# A nanobody against Micromonosporaceae signal peptidase I

The target was signal peptidase I from Micromonosporaceae.

Target sequence: MTWWLLPSAIALSIGGLAVWLRRTYLVITVDGPSMSPALVPGDRVVVRRGAQRIGKGSIVVVSRPDPDRGWKDRARLTGTVGSRRWFIKRVAALPGETVTTAAVPVVVPERHVYLLGDYARSADSRQFGPCPTDQILGKVVYRYTRRGSPRHDAHRP

Starting nanobody, numbered sequentially like the target: QVQLQESGGGLVQAGGSLRLSCAASGSGSRIGRVGWYRQAPGKLRELVAAINFQDYTNYADSVKGRFTISRDNAKNTVYLQMNSLKAEDTAVYYCNAYVVRDDDRHEYWGQGTQVTVSS

Modelled complex:
């Protein structure tokens, strides 16, 4: 009689979950040294899309700033993410906080975060200023190990 | 390779004005954050003024109201307008710039330009 409804409901739920996961999460390959040693080139990270639940210490993926204008007057990010080159940085300061580590003290504005890379020579908010939250693709929620020679070399006897 | 070229220093009477320029040249030479520092003989190098990509500025207390830092992105140049100069402004002035290449920042210093204020 209605016994077919249970398998169909399970299949639709699995399909709905799969679509939700594909829309909410994505995998990005780390491309530069700016987060070394926490993330090294070749590592893969799982990114939860959106700017929700971003706090100090969060690792975020943001649009690459313009060499001339930084993040100034950039269009809001849309769903097209595949071929873009991204910045991956750590949130060092939130709105209302003052950053005094650079020669130019900055109070972080509303809807902005101050970003630093873990690598000493990272290009980040010290050069470009605070990043608008509409330039944040998402938050790194998981990392898995890089493959190849660099993964082989860490303090190997 | 990036080079910073300072210009505009010299001898000036107290109360006078000078305009320092710091121009970056070379491959990948777009100026990000720029600072002007000065060092008088026997003293530590001190920050005078700084400007970043978003045009936020910072000034030493001793120069506020007299000095103005500005940038011209088209010329890849940063200026320090120094007005109402005093004898204590006498020093070698250095341009310090951070230049971004890919994901790295690189720090550069100019060779310095002498500013001498006669009383």

All structures and binding outcomes here were predicted by computation, and none was measured.

## CDR3 and CDR2

The first mutant, R105Y in CDR3, left predicted binding about the same. Neither it nor the starting nanobody settled into a reliable pose, so no contacts could be assigned to either side chain. The starting sequence remained the incumbent.

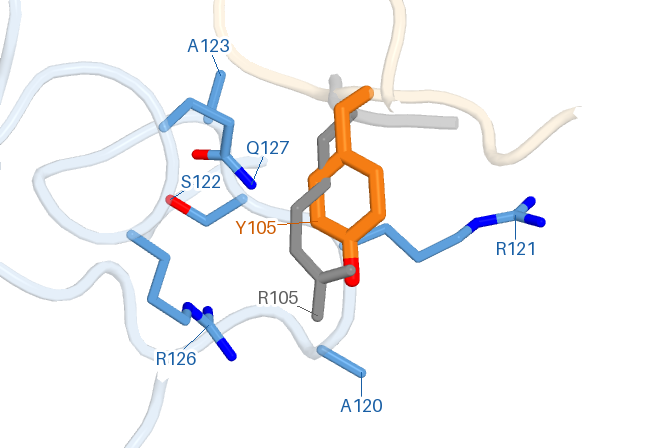
R105Y near target Arg121, Ser122 and Arg126, with the old side chain in gray, the new one in orange and target residues in blue. Throughout, dashed lines are the polar contacts of just the one model drawn; the text follows the consensus of the predictions, so the two can differ.

N58Y/D103Y, spanning CDR2 and CDR3, was predicted to diminish binding and was dropped. With the pose still uncertain, contacts could not explain the decline, and neither tyrosine could be singled out.

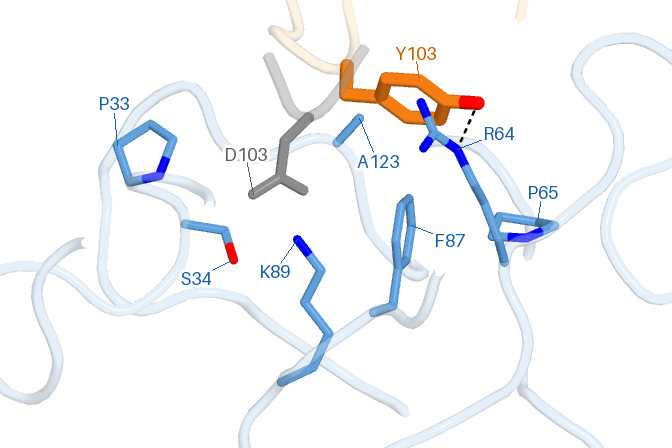
D103Y with target Ser34, Arg64, Phe87 and Lys89.

With N52L in CDR2, computed binding went up sharply. A credible pose emerged, with binder Leu52 resting against target Val104. Replacing a polar amide with a hydrophobic branch probably let this part of the loop bury itself against the valine without stranding hydrogen-bonding groups. This mutant became the incumbent.

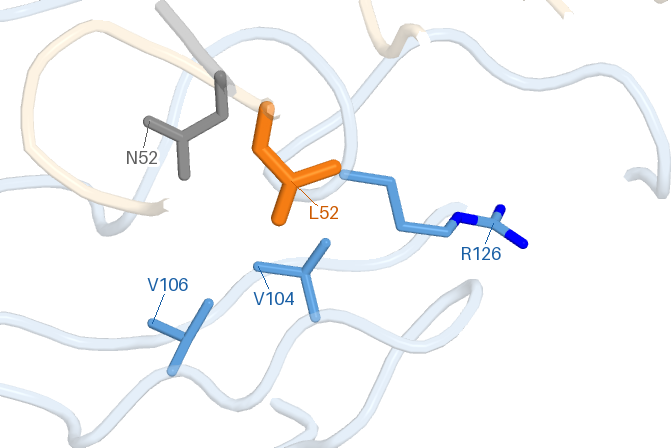
N52L with target Val104, Val106 and Arg126.

## The CDR3 loop

D104F made little difference to predicted affinity. Binder Asp104 had formed a salt bridge with target Arg121. The phenylalanine instead lay against target Pro33, Tyr119 and Arg121, while binder His106 gained a hydrogen bond to that arginine. The new contacts may simply have offset the lost charge pair. The change was not kept.

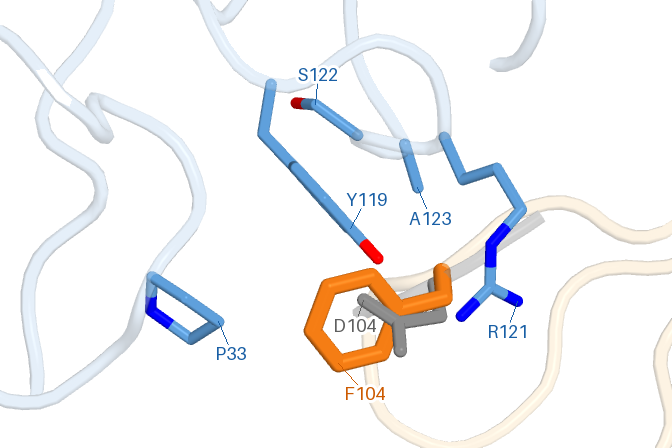
D104F with target Pro33, Tyr119 and Arg121.

The predicted effect of H106Q was also neutral. Binder His106 had leaned on target Arg121, which the glutamine only grazed. Binder Arg105 gained contact with target Ser122 and Ala123, but binder Arg33 lost its hydrogen bond to the target Ala102 backbone and binder Phe53 left target Gln127. The histidine seemed dispensable, though it stayed in the incumbent.

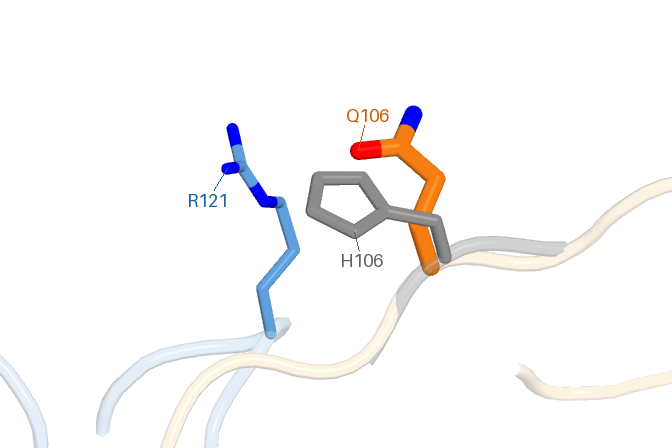
H106Q beside target Arg121.

## CDR2 and the surface around target Val104

Computed binding held level with T57K, which was set aside. Neither threonine nor lysine at this CDR2 position kept a lasting contact with the target, which probably explained the tolerance. Binder Arg33 lost its hydrogen bond to target Ala102, and binder Asn58 its contact with target Val104, at no evident cost.

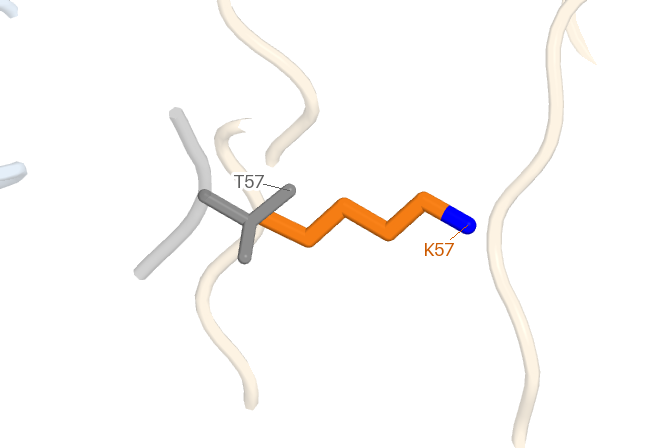
T57K, with no target residue close enough to be drawn.

L52F/D104M was predicted neither to stabilize nor to destabilize the complex. Where binder Leu52 had touched target Val104, the phenylalanine also reached Val106, Arg126 and Gly129. Binder Met104 gave up the salt bridge to target Arg121 for close contact with that residue, Pro33, Ser34 and Tyr119. Other contacts shifted too, with binder Arg33 moving from target Ala102 to Gln127 and binder Phe53 leaving Gln127. Touching more residues brought no net gain, and the pair was not adopted.

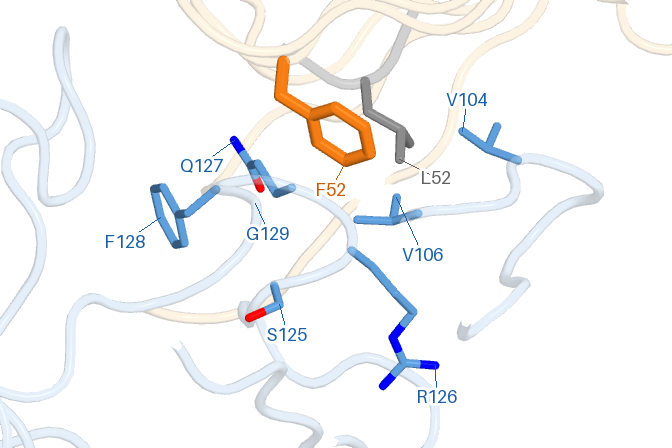
L52F with target Val104, Val106, Arg126 and Gly129.

For L52R, predicted affinity was far lower. The leucine's contact with target Val104 gave way to a complex with no dependable pose. A long, charged side chain was presumably a poor match for the valine surface, and the incumbent kept Leu52.

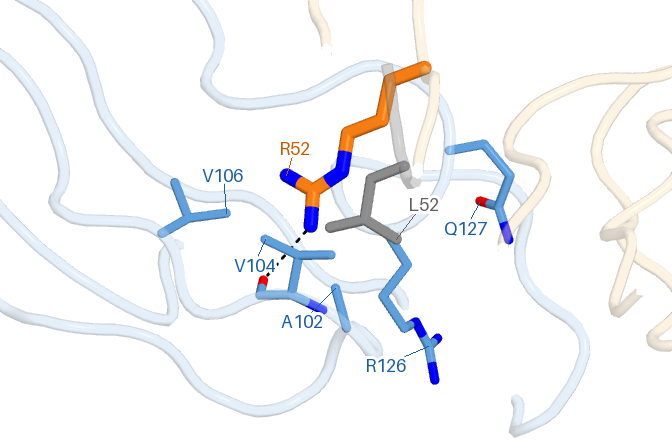
L52R with target Val104, Val106 and Arg126.

F53L was predicted to boost binding. Binder Phe53 had lain across target Val106 and the stretch from Gln127 to Pro130. The leucine instead met target Asp68, Arg69 and Phe128, and its backbone hydrogen-bonded to that of Gln127. Binder Leu52 now also reached target Gln127, while binder Gln54 touched target Phe128 and bonded to the Pro130 backbone.

The smaller side chain seemed to let CDR2 seat more closely, outweighing the loss of binder Arg33's contacts with target Ala102 and binder Asp103's salt bridge with target Arg64. N52L/F53L became the incumbent.

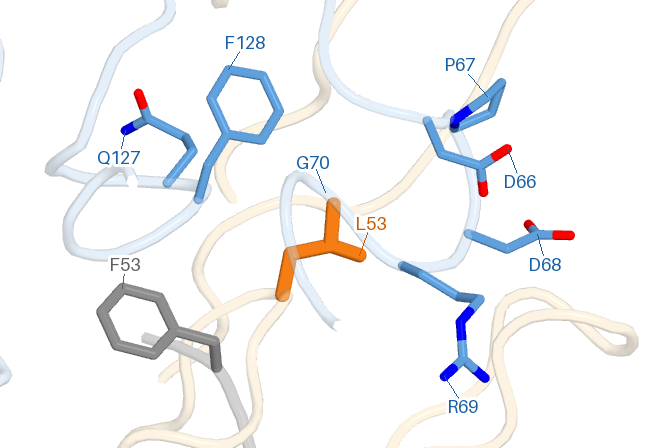
F53L with target Asp68, Arg69, Gln127 and Phe128.

The reversion L52N had a strongly negative predicted effect and was discarded. Binder Leu52 had fitted against target Val104 and Gln127, whereas the asparagine only brushed Val104 and Val106. Binder framework residue Asn73 lost its hold on target Asp68, and the salt bridge to target Arg64 passed from binder Asp102 to Asp103. Even alongside Leu53, position 52 appeared to need a hydrophobic side chain.

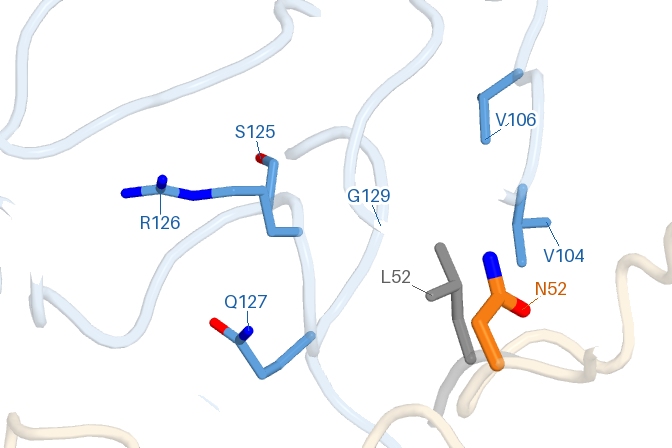
L52N with target Val104, Val106 and Gln127.

Computed binding went down steeply with Y56D in CDR2. Binder Tyr56 had covered target Val106, Gly129 and Pro130, but the aspartate found no stable partner. Hydrogen bonds from binder Leu53, Gln54 and Asn73 to the target backbone also disappeared, and a new contact between binder Leu47 and target Ala103 did not compensate. The ring probably braced the loop against a nonpolar patch that a short carboxylate could not cover. Tyr56 stayed.

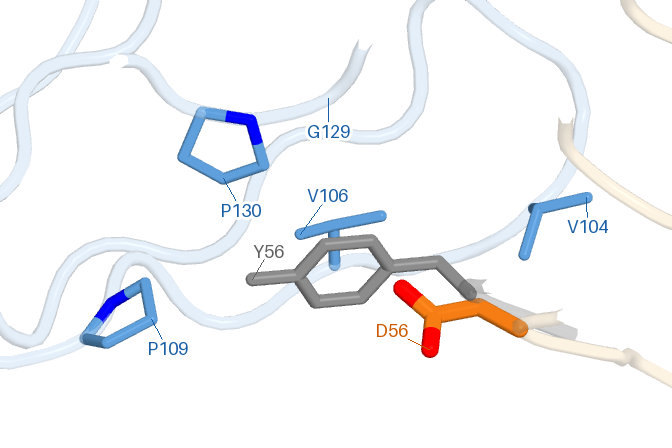
Y56D with target Val106, Gly129 and Pro130.

N58F left predicted affinity essentially unchanged and was not carried forward. Both side chains touched target Val104 and Pro105, but the phenylalanine lacked the asparagine's hydrogen bond to the target Ala103 backbone. Binder Arg33 regained target Ala102 as binder Leu52 lost target Gln127. The larger nonpolar surface may have roughly repaid the missing bond.

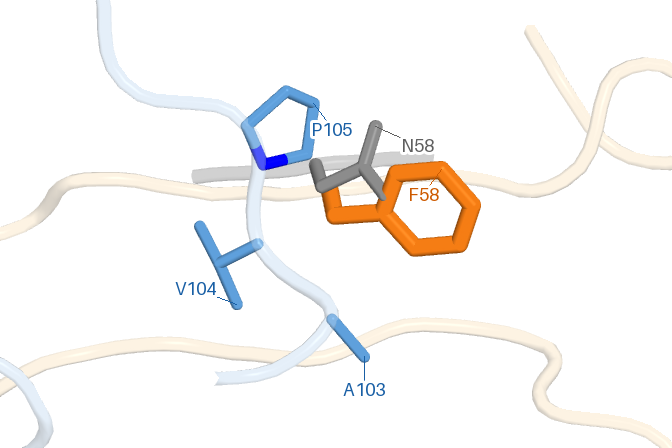
N58F with target Ala103, Val104 and Pro105.

## Contacts across the three loops

G32S/D104L, in CDR1 and CDR3, was predicted to stabilize the complex. Binder Gly32 had scarcely reached target Gln127, and the serine made firmer contact. Binder Leu104 traded the salt bridge with target Arg121 for a place against Pro33, Ser34 and Tyr119. Binder Asp102 gained a hydrogen bond from its backbone to target Arg64, and binder Asp103 met target Gly32, while binder His106 left target Arg121.

Neither change was tested alone, so the gain belonged to the pair. Because phenylalanine and methionine had reached the same patch without a net benefit, a hydrophobic residue at binder position 104 was not clearly sufficient. Both changes joined the incumbent.

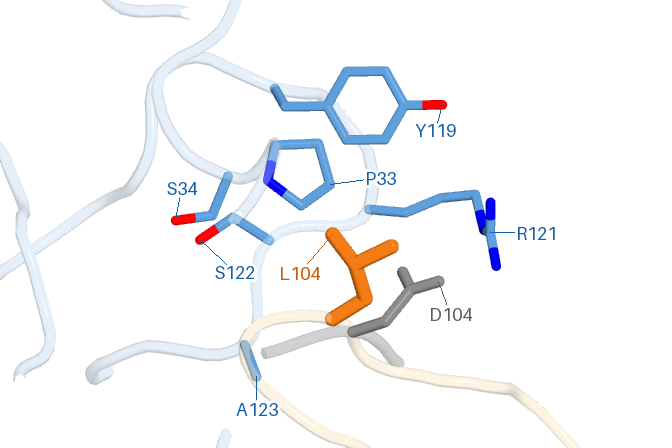
D104L with target Pro33, Ser34, Tyr119 and Arg121.

S32G/Y56D was predicted to diminish binding greatly and was rejected. The restored binder Gly32 lost the serine's contact with target Gln127. Binder Asp56 abandoned the tyrosine's site on target Val106 and Pro130 and only skimmed Lys72. Binder Leu53 and Gln54 again lost their hydrogen bonds to the target backbone, and Leu53 also left target Asp68. This mutant could not separate the costs of its two changes.

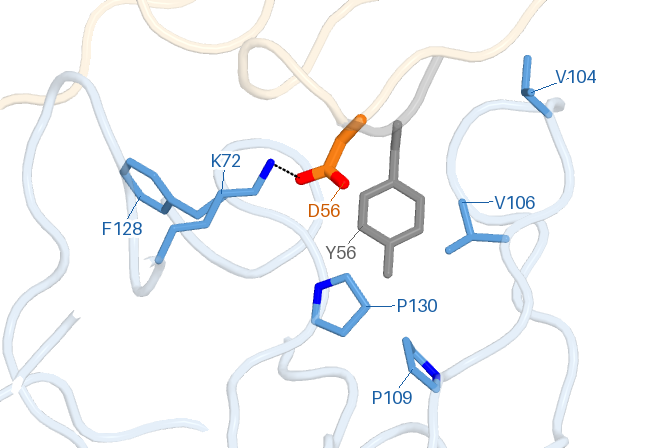
Y56D in the double mutant, with target Lys72, Val106 and Pro130.

Y56D alone, with binder Ser32 retained, also gave much lower predicted affinity. The tyrosine's contacts with target Val106 and Pro130 vanished, and the aspartate made no lasting replacement. Binder Arg33, Leu52 and Leu53 lost contacts with target Gln127, including the backbone hydrogen bond. Y56D was thus enough for a large predicted loss, leaving the serine's own contribution unresolved. The incumbent stood.

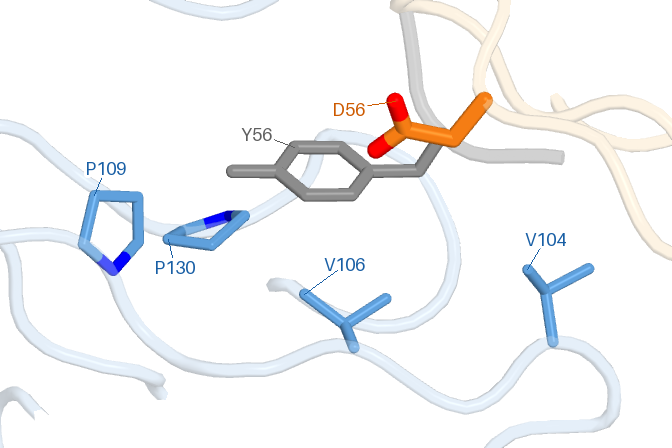
Y56D with target Val104, Val106 and Pro130.

## The complex as a whole

The best design carried G32S/N52L/F53L/D104L. Its predicted binding was far stronger than that of the starting nanobody, and its interface was modelled with confidence.

Final sequence: QVQLQESGGGLVQAGGSLRLSCAASGSGSRISRVGWYRQAPGKLRELVAAILLQDYTNYADSVKGRFTISRDNAKNTVYLQMNSLKAEDTAVYYCNAYVVRDDLRHEYWGQGTQVTVSS

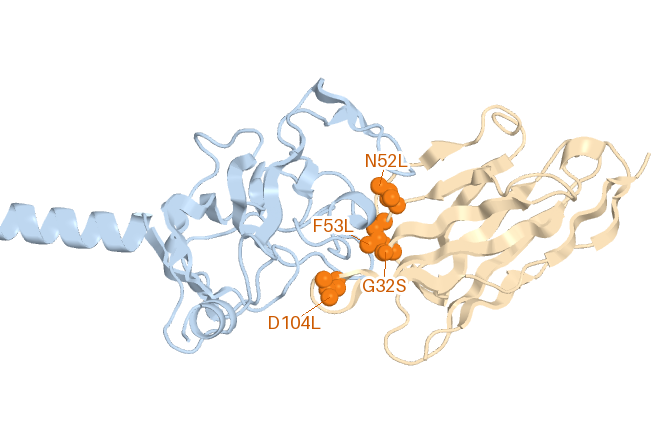
The final complex, with the target in pale blue, the binder in pale orange and the changed side chains as orange spheres.

The predictions favored a nonpolar CDR2 face over target Val104, Val106 and Gln127 to Pro130. The clearest preferences were for binder Leu52 against target Val104 and Gln127, and binder Tyr56 over target Val106 and Pro130. At binder position 53, leucine was preferred to phenylalanine and came with backbone pairing to target Gln127. Binder Ser32 beside target Gln127 and binder Leu104 against target Pro33 and Tyr119 were favored as a pair.

Polar contacts surrounded this core in the model, although their individual worth was not established. Binder Arg30 and Asn73 engaged target Asp68, and binder Gln54, Asn58 and Arg105 bonded to the target backbone. Binder Asp102 formed a salt bridge with target Arg85, and binder Asp103 hydrogen-bonded to target Ser34.

The predictions argued most strongly against asparagine or arginine at binder position 52 and aspartate at 56, and also against tyrosines at 58 and 103 together. Extra aromatic bulk at 52, 58 or 104 brought no computed gain in the mutants tested.